The target, a response regulator from Hyphomicrobiales: MVLRGTKFILVAAPDASFRHSLVFALESDDYSVHAFRYAEDAFVSAYVHKAACAVIDDDAVSDWDQVQEQFSRFAKPVILLVDQFRKAPELPAITPLMKPYLGAPLIAAVRNAITDLE

The starting design, a 73-residue minibinder: NPFKLYNEEEVKEIVEKILRKELGKVSKEFKKKVVKYVRGEAKKYGGLTIKEIKEAVKGIIYYYNSYVKPQLQ

A model of the two together, with the target as the first chain:
Amino acid sequence: MVLRGTKFILVAAPDASFRHSLVFALESDDYSVHAFRYAEDAFVSAYVHKAACAVIDDDAVSDWDQVQEQFSRFAKPVILLVDQFRKAPELPAITPLMKPYLGAPLIAAVRNAITDLE
Amino acid sequence: NPFKLYNEEEVKEIVEKILRKELGKVSKEFKKKVVKYVRGEAKKYGGLTIKEIKEAVKGIIYYYNSYVKPQLQ
Repeated sequence: MVLRGTKFILVAAPDASFRHSLVFALESDDYSVHAFRYAEDAFVSAYVHKAACAVIDDDAVSDWDQVQEQFSRFAKPVILLVDQFRKAPELPAITPLMKPYLGAPLIAAVRNAITDLE
Repeated sequence: NPFKLYNEEEVKEIVEKILRKELGKVSKEFKKKVVKYVRGEAKKYGGLTIKEIKEAVKGIIYYYNSYVKPQLQ
């Protein structure tokens, strides 16, 4: 079964302006977004099961031990926005994406993460 | 008044003024998308303060300058 309708994306970024840039970019490409300040809140929200993937600013993580467990339980793709690769944990479901290259690289990463063709 | 909440109907003029000031001329299509986005935020939260409107538009301007503007040229 292929669900090509509205796809839900979780977003977490603590900076309001940056969070709006992410939401605007994703909604401009016809995704539905539930946005949060912190990753920990996104992953306990009522929207976690609907989400096809998550876009997480590394600044949105206050407790890396907790969030790594939440990433594992989520078991769907996570695109982690990083300033440097050295900050990103090496986990199999995580795709790091260097800030500030948003727009097309972000949309491509999200599309690849949720494609049915895999 | 920094605490005034601007409703869905009031945000359009504020958004258009900020966009004109910061980006100059932009396409009608882009302007409509930004207004629609901020109106959606105002509806969702029962209004927005001027600070919240500015934060949203600042984020969108970052997106425009990073990805939309370079692709027009």

The site is mostly helical. One stretch of the target runs from Ala16 to Ser28, including Ser17, His20 and Phe24, and a neighboring patch holds Leu102, Gly103, Ala104 and Ile107. The binder meets it with its second helix (Phe30, Lys33, Val34, Tyr37, Glu41) and its third (Glu55, Ala56, Lys58, Ile60, Tyr63, Tyr67). All structures and shifts in binding here are computed, not measured. Each candidate changes the incumbent, the best binder so far, and is compared with it.

With Phe30Met and Gly59Leu, the binder is predicted to hold the target far less tightly. No reliable complex emerges. Phe30 originally rests against target Phe24, and methionine gives up that pairing of rings. Gly59 lies just off target Ser17 and Ser21, where leucine may find no room. Either change could be responsible.

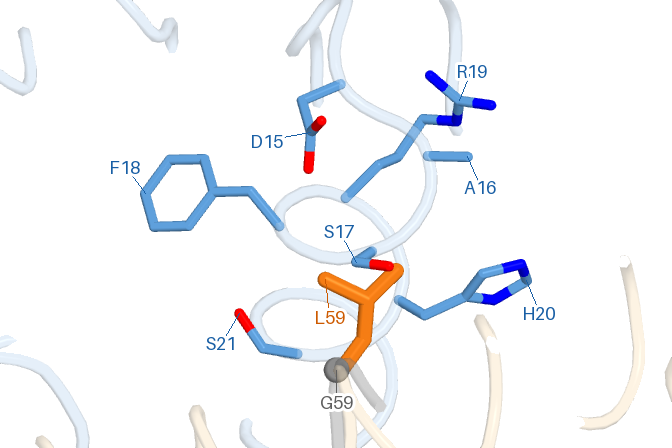
Gly59Leu overlaid on the incumbent's pose near target Ser17, His20 and Ser21, with the old residue gray, the new orange and the target's residues blue. In every panel, a dashed line is a polar contact in that particular model; the text follows the consensus of the predictions, so the two can differ.

For Phe30Ile, Lys33Met, Glu55Gln and Lys58His, the computed binding verdict is strongly unfavorable. Met33 still reaches target Phe24, but Ile30 and the unchanged Val34 do not. Gln55 loses the backbone hydrogen bond to target Ser17, and His58 only grazes that serine. Binder Lys44 gains a salt bridge to target Glu27 and a hydrogen bond to the target backbone, but these apparently cannot compensate, and binder Glu41 now sits near the like charge of Glu27.

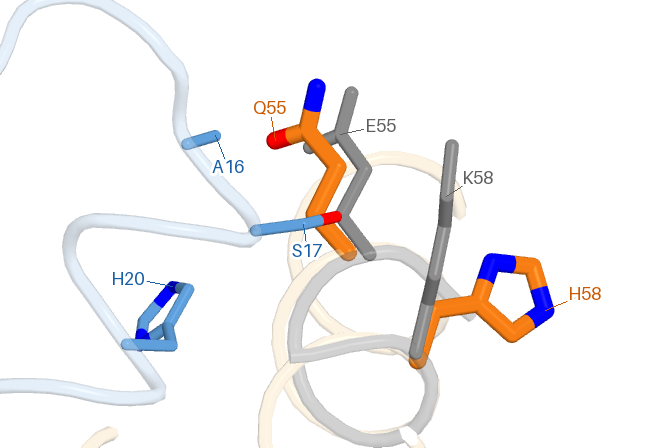
Glu55Gln and Lys58His beside target Ala16, Ser17 and His20.

Applying Lys33Pro, Glu41Ile, Glu55Leu and Tyr67Pro yields a much looser binder in the prediction. It has no credible placement. All the replaced residues touched the target: Lys33 at Phe24, Glu41 at His20, Glu55 at Ala16 and Ser17, and Tyr67 at Leu102 and Gly103. Proline cannot donate a backbone hydrogen bond, so placing one in each binding helix plausibly distorts both.

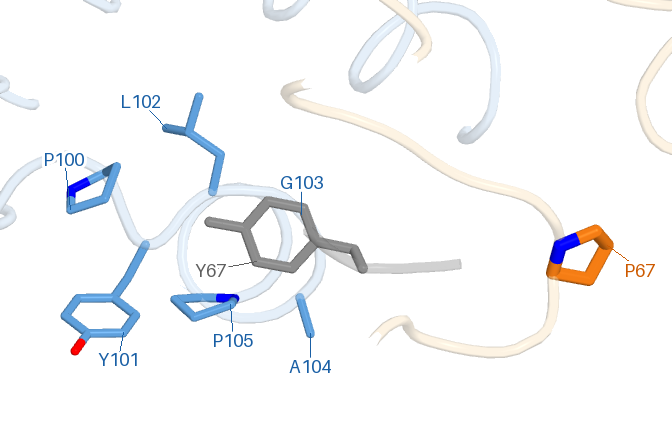
Tyr67Pro overlaid on the incumbent's pose near target Leu102, Gly103 and Ala104.

The binder with Lys58Pro and Tyr62Arg is a far weaker predicted hit. Pro58 retains little of the lysine's contact with target Ser17, and Arg62, like the tyrosine before it, only skims the surface. The backbone hydrogen bond to Ser17 passes from binder Glu55 to Gly59, suggesting that the third helix sits differently, perhaps because of the proline.

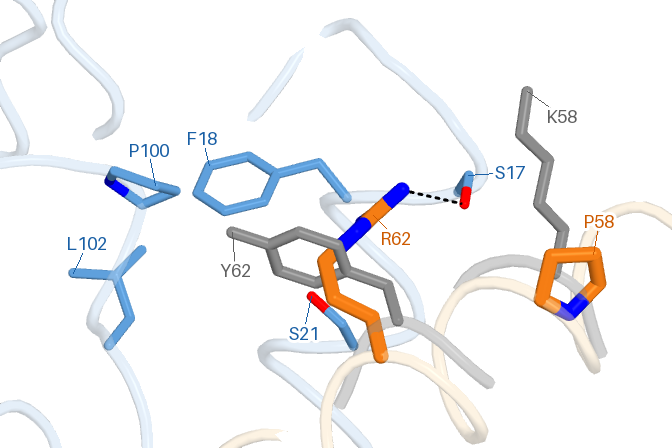
Tyr62Arg and Lys58Pro near target Ser17, Phe18 and Ser21.

The candidate with Val11Ile and Tyr62Met may well bind more tightly, according to the prediction. Position 11, in the first helix, has no lasting target contact either way. Tyr62 merely brushed target Ser21, Pro100 and Leu102, whereas Met62 settles against Ser17 and Phe18. A flexible, nonpolar chain plausibly fits here better than a rigid ring or charged arginine, although the methionine is not tested alone. Both changes enter the incumbent.

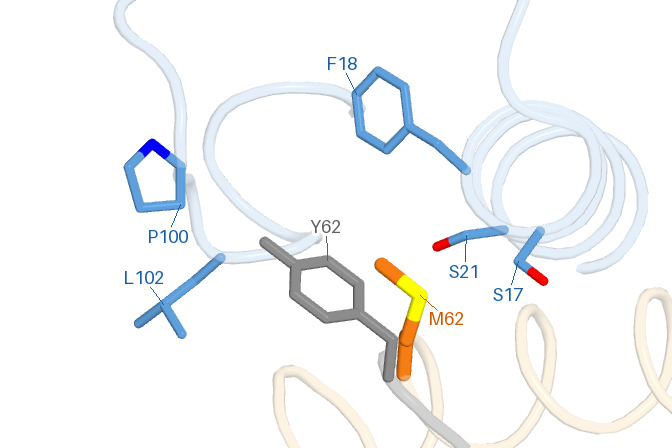
Tyr62Met among target Ser17, Phe18, Ser21, Pro100 and Leu102.

With Lys33Leu, Ala56His, Gly59Tyr and Ile60Trp, the binder is expected to bind far less tightly. The complex becomes too uncertain to read. In the incumbent, Lys33 hydrogen-bonds to target Ser28, which a leucine side chain cannot do. Ala56 lies against target His20, Gly59 near it, and Ile60 against Phe24. Putting rings at all these positions probably crowds the helices apart.

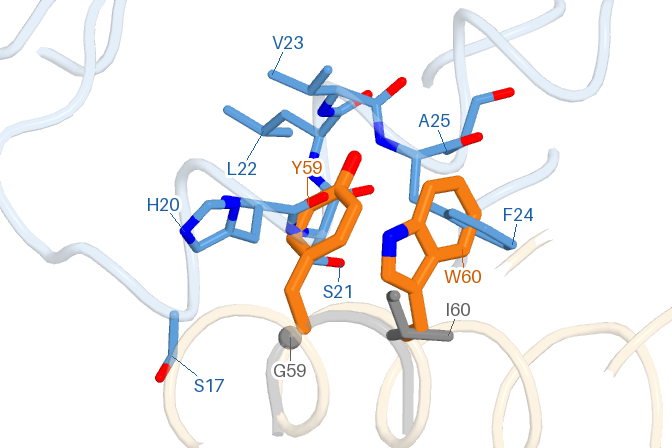
Gly59Tyr and Ile60Trp overlaid on the incumbent's pose along target Ser17, His20, Ser21 and Phe24.

Looking at Phe30Trp, Glu41His, Ala56Gly and Ile60Val, the predicted verdict is heavily unfavorable. Trp30 and Val60 still meet target Phe24, His41 still meets His20, and Met62 adds Ser21. However, Gly56 largely loses His20, and binder Val34 loses Phe24. Trimming positions 56 and 60 may loosen the fit, and glycine also tends to destabilize helices. A contact can survive without being as good.

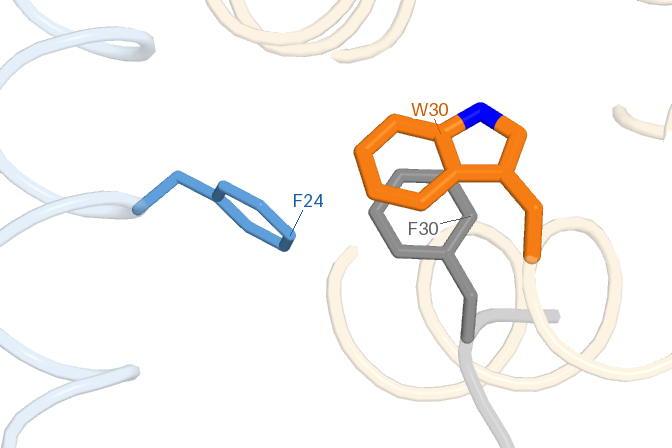
Phe30Trp beside target Phe24.

Tyr37Ser, Glu41Asp, Glu55Gln and Lys58Phe together yield a much looser binder in the model. No dependable arrangement is found. Tyr37 had hydrogen-bonded to target His20 while lying across His20, Val23 and Phe24, a span serine cannot cover. That is a plausible cause, but the other changes also alter residues touching target His20, Ala16 and Ser17.

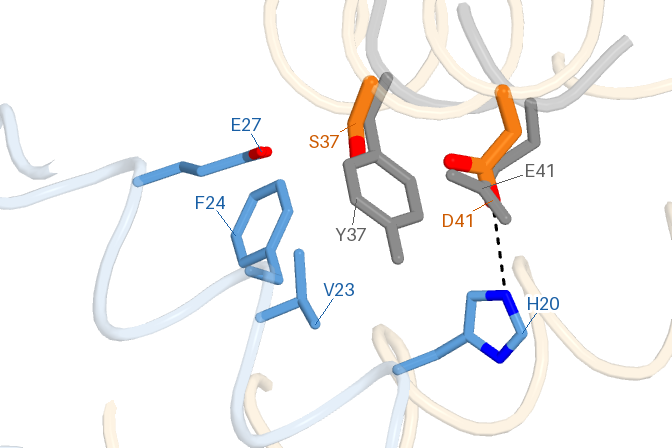
Tyr37Ser and Glu41Asp near target His20, Val23, Phe24 and Glu27.

The binder with Glu29Lys and Lys69Arg is a comparable predicted hit to the incumbent. Neither position engages the target steadily, before or after, which may explain why even a charge reversal passes unnoticed. The incumbent stays.

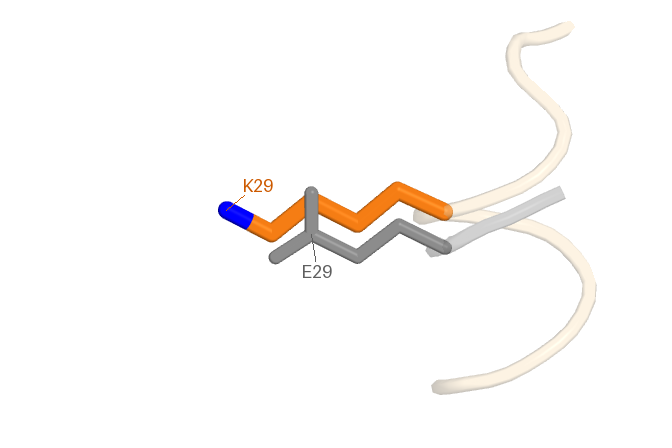
Glu29Lys, with no target residue near enough to draw.

Taken together, Lys33Arg, Val34Ser, Tyr63Phe and Lys69Arg may well tighten predicted binding. Arg33 lies against target Phe24, where the lysine had engaged Ser28. Ser34 has less contact with Phe24 than valine did, Phe63 keeps the tyrosine's contacts with target Phe24 and Ala25, and Arg69 stays clear. Binder Met62 also picks up target Ser21. A small readjustment around Phe24 might help, but the contacts single out no cause. All four changes are carried forward.

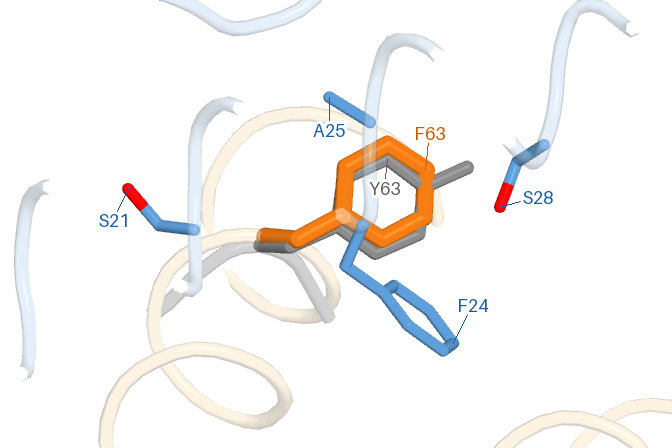
Tyr63Phe near target Ser21, Phe24, Ala25 and Ser28.

With Ser34Leu, Glu55Gln, Lys58Leu and Tyr67Phe, the modelled binder appears to bind much less tightly. It shifts on the target. Leu34 gains nothing at target Phe24, Gln55 keeps the backbone hydrogen bond to Ser17 but loses Ala16, Leu58 leaves Ser17, and Phe67 keeps Gly103 but loses Ala104. Phe63 gains target Ser21, while Met62 loses Ser17 and Phe18, and Tyr37 loses Glu27. Greasier side chains evidently do not guarantee closer packing.

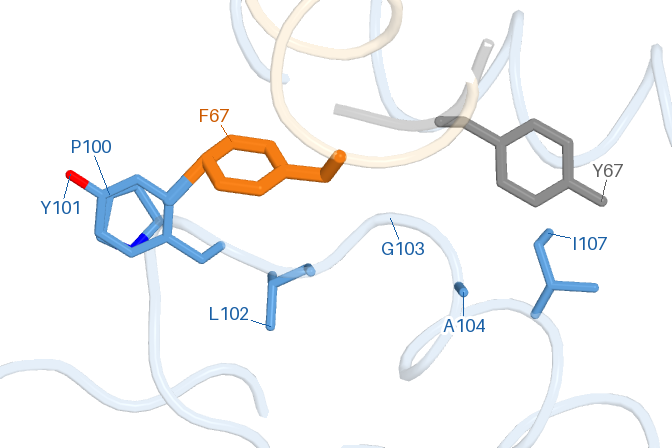
Tyr67Phe near target Leu102, Gly103, Ala104 and Ile107.

For Lys4Tyr, Arg33Lys, Gly40Ala and Phe63Tyr, the computed verdict is neutral. Positions 4 and 40 stay off the target. Lys33 touches target Phe24 and hydrogen-bonds to Ser28, Tyr63 covers Phe24 and Ala25, and binder Tyr37 loses target Glu27. Restoring the starting residues at 33 and 63 costs nothing apparent, suggesting that neither alone explains the earlier gain. The incumbent is retained.

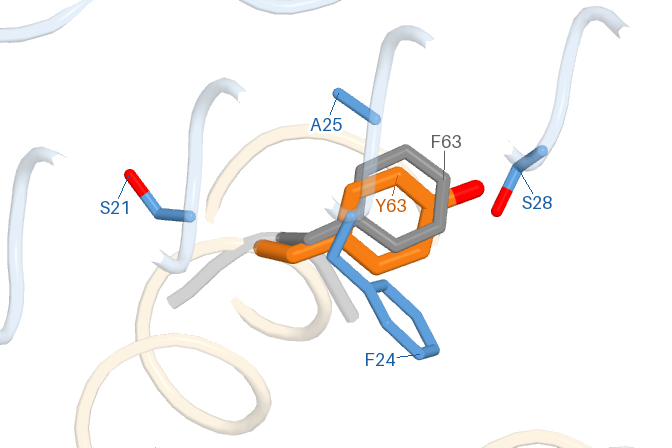
Phe63Tyr beside target Phe24, Ala25 and Ser28.

Ile60Phe and Tyr67Leu, applied to this binder, yield far looser predicted binding. The model cannot place it convincingly. Ile60 had fitted against target Phe24, where a ring may be too bulky. Tyr67 had covered target Gly103 and Ala104, a small-residue surface that leucine may cover less well. The two effects cannot be separated.

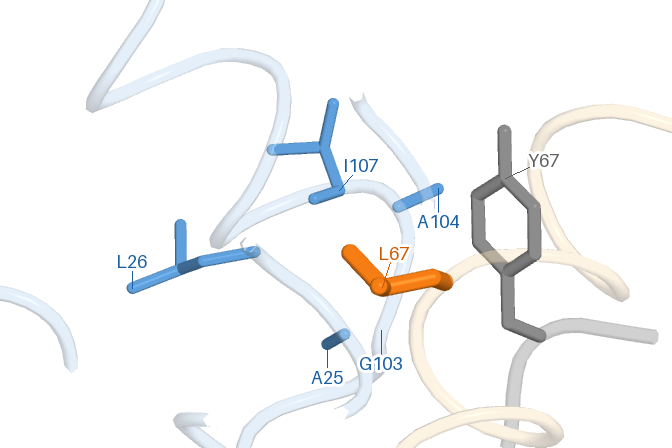
Tyr67Leu overlaid on the incumbent's pose near target Gly103, Ala104 and Ile107.

The binder with Glu16Ile and Phe63Tyr is predicted to be about as strong a hit as the incumbent. Binder position 16 makes no steady target contact, and either ring at 63 rests on target Phe24 and Ala25. The hydroxyl again seems unimportant. Neither change is kept.

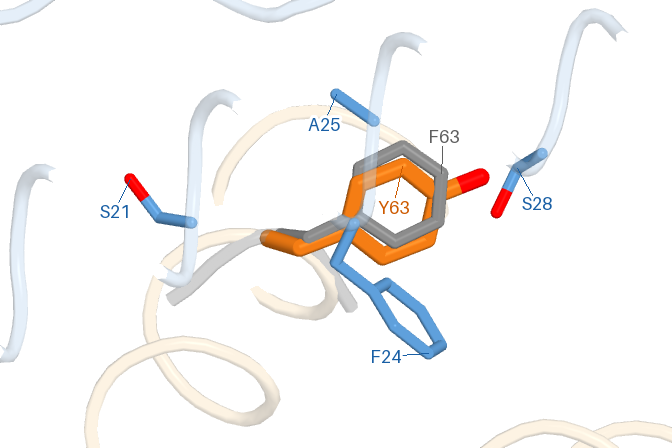
Phe63Tyr with target Ser21, Phe24 and Ala25.

The candidate with Ile14Ala, Val15Thr, Lys25Pro and Glu52Thr may well match the incumbent's predicted affinity. None of these binder positions holds the target, before or after. This proline falls in a loop, where it is generally easier to accommodate than in a helix. The incumbent stands.

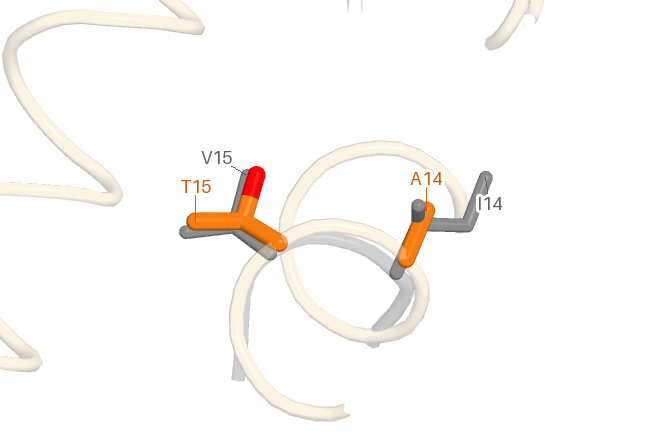
Ile14Ala and Val15Thr, with no target residue within drawing range.

With Lys36Glu, Glu41Asp, Glu55Arg and Ile60Thr, the binder is computed to bind far less tightly. No trustworthy complex forms. Lys36 had no stable target contact, but the others did. Asp41 has less reach toward target His20, Arg55 reverses the charge beside Ala16 and Ser17, and Thr60 puts a smaller, polar group against Phe24. Any of these could contribute.

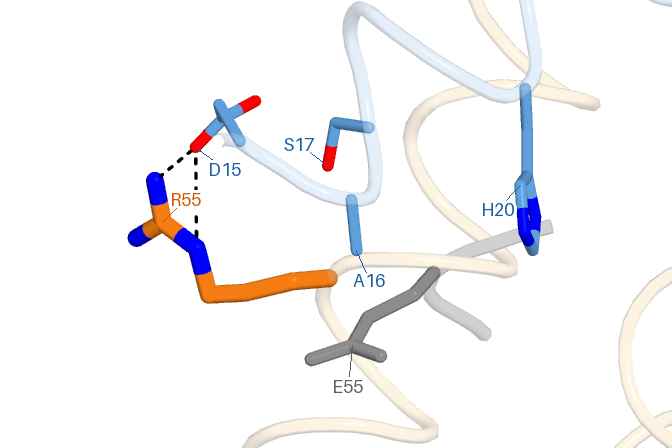
Glu55Arg near target Asp15, Ala16, Ser17 and His20.

Looking at Ala56Leu, Gly59Tyr, Met62Asn and Phe63Asn, the predicted verdict is sharply unfavorable. The binder's position is left unresolved. Bulk arrives at 56 and 59, close to target His20. Meanwhile, short polar asparagines replace the methionine on target Ser17, Phe18 and Ser21 and the ring on Phe24 and Ala25. Crowding and lost nonpolar packing probably combine.

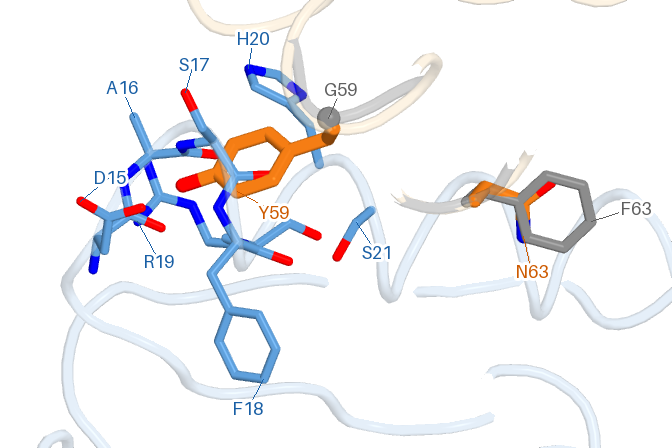
Phe63Asn and Gly59Tyr overlaid on the incumbent's pose near target Ser17, Phe18, His20 and Ser21.

The best design overall carries Val11Ile, Lys33Arg, Val34Ser, Tyr62Met, Tyr63Phe and Lys69Arg. It is predicted to bind far better than the start, with a confidently modelled interface.

Its sequence: NPFKLYNEEEIKEIVEKILRKELGKVSKEFKKRSVKYVRGEAKKYGGLTIKEIKEAVKGIIMFYNSYVRPQLQ

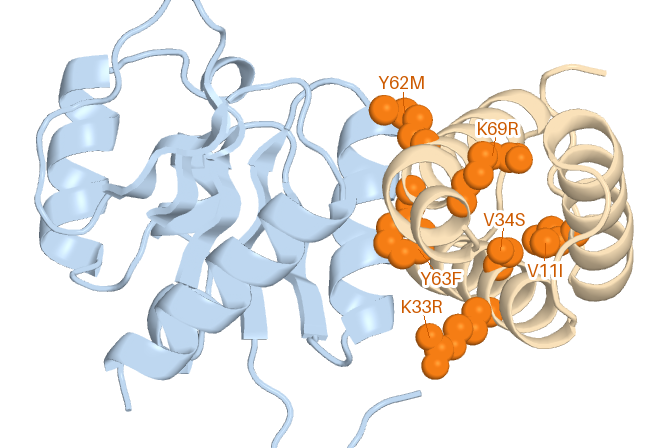
The whole final complex, with the target pale blue, the binder pale orange and side chains differing from the start as orange spheres.

Because changes always come in groups, the preferences at individual positions are inferences. The predictions favor surrounding target Phe24 with binder Phe30, Ile60, a long arginine or lysine at 33, and phenylalanine or tyrosine at 63, with serine accommodated at 34. At target His20 they favor Tyr37, which both packs and hydrogen-bonds, supported by Glu41 and a small Ala56. Around target Ser17 they favor keeping Glu55 and Lys58, leaving Gly59 without a side chain, and using flexible, nonpolar Met62 to reach Phe18 and Ser21. Binder Ser66 and Tyr67 complete the interface on target Leu102, Gly103 and Ala104.

The predictions argue against bulk at 56 and 59, resizing Ile60, replacing the aromatic residues at 30, 37 and 67, short polar residues at 62 and 63, and proline within the binding helices. Positions away from the target appear much more forgiving.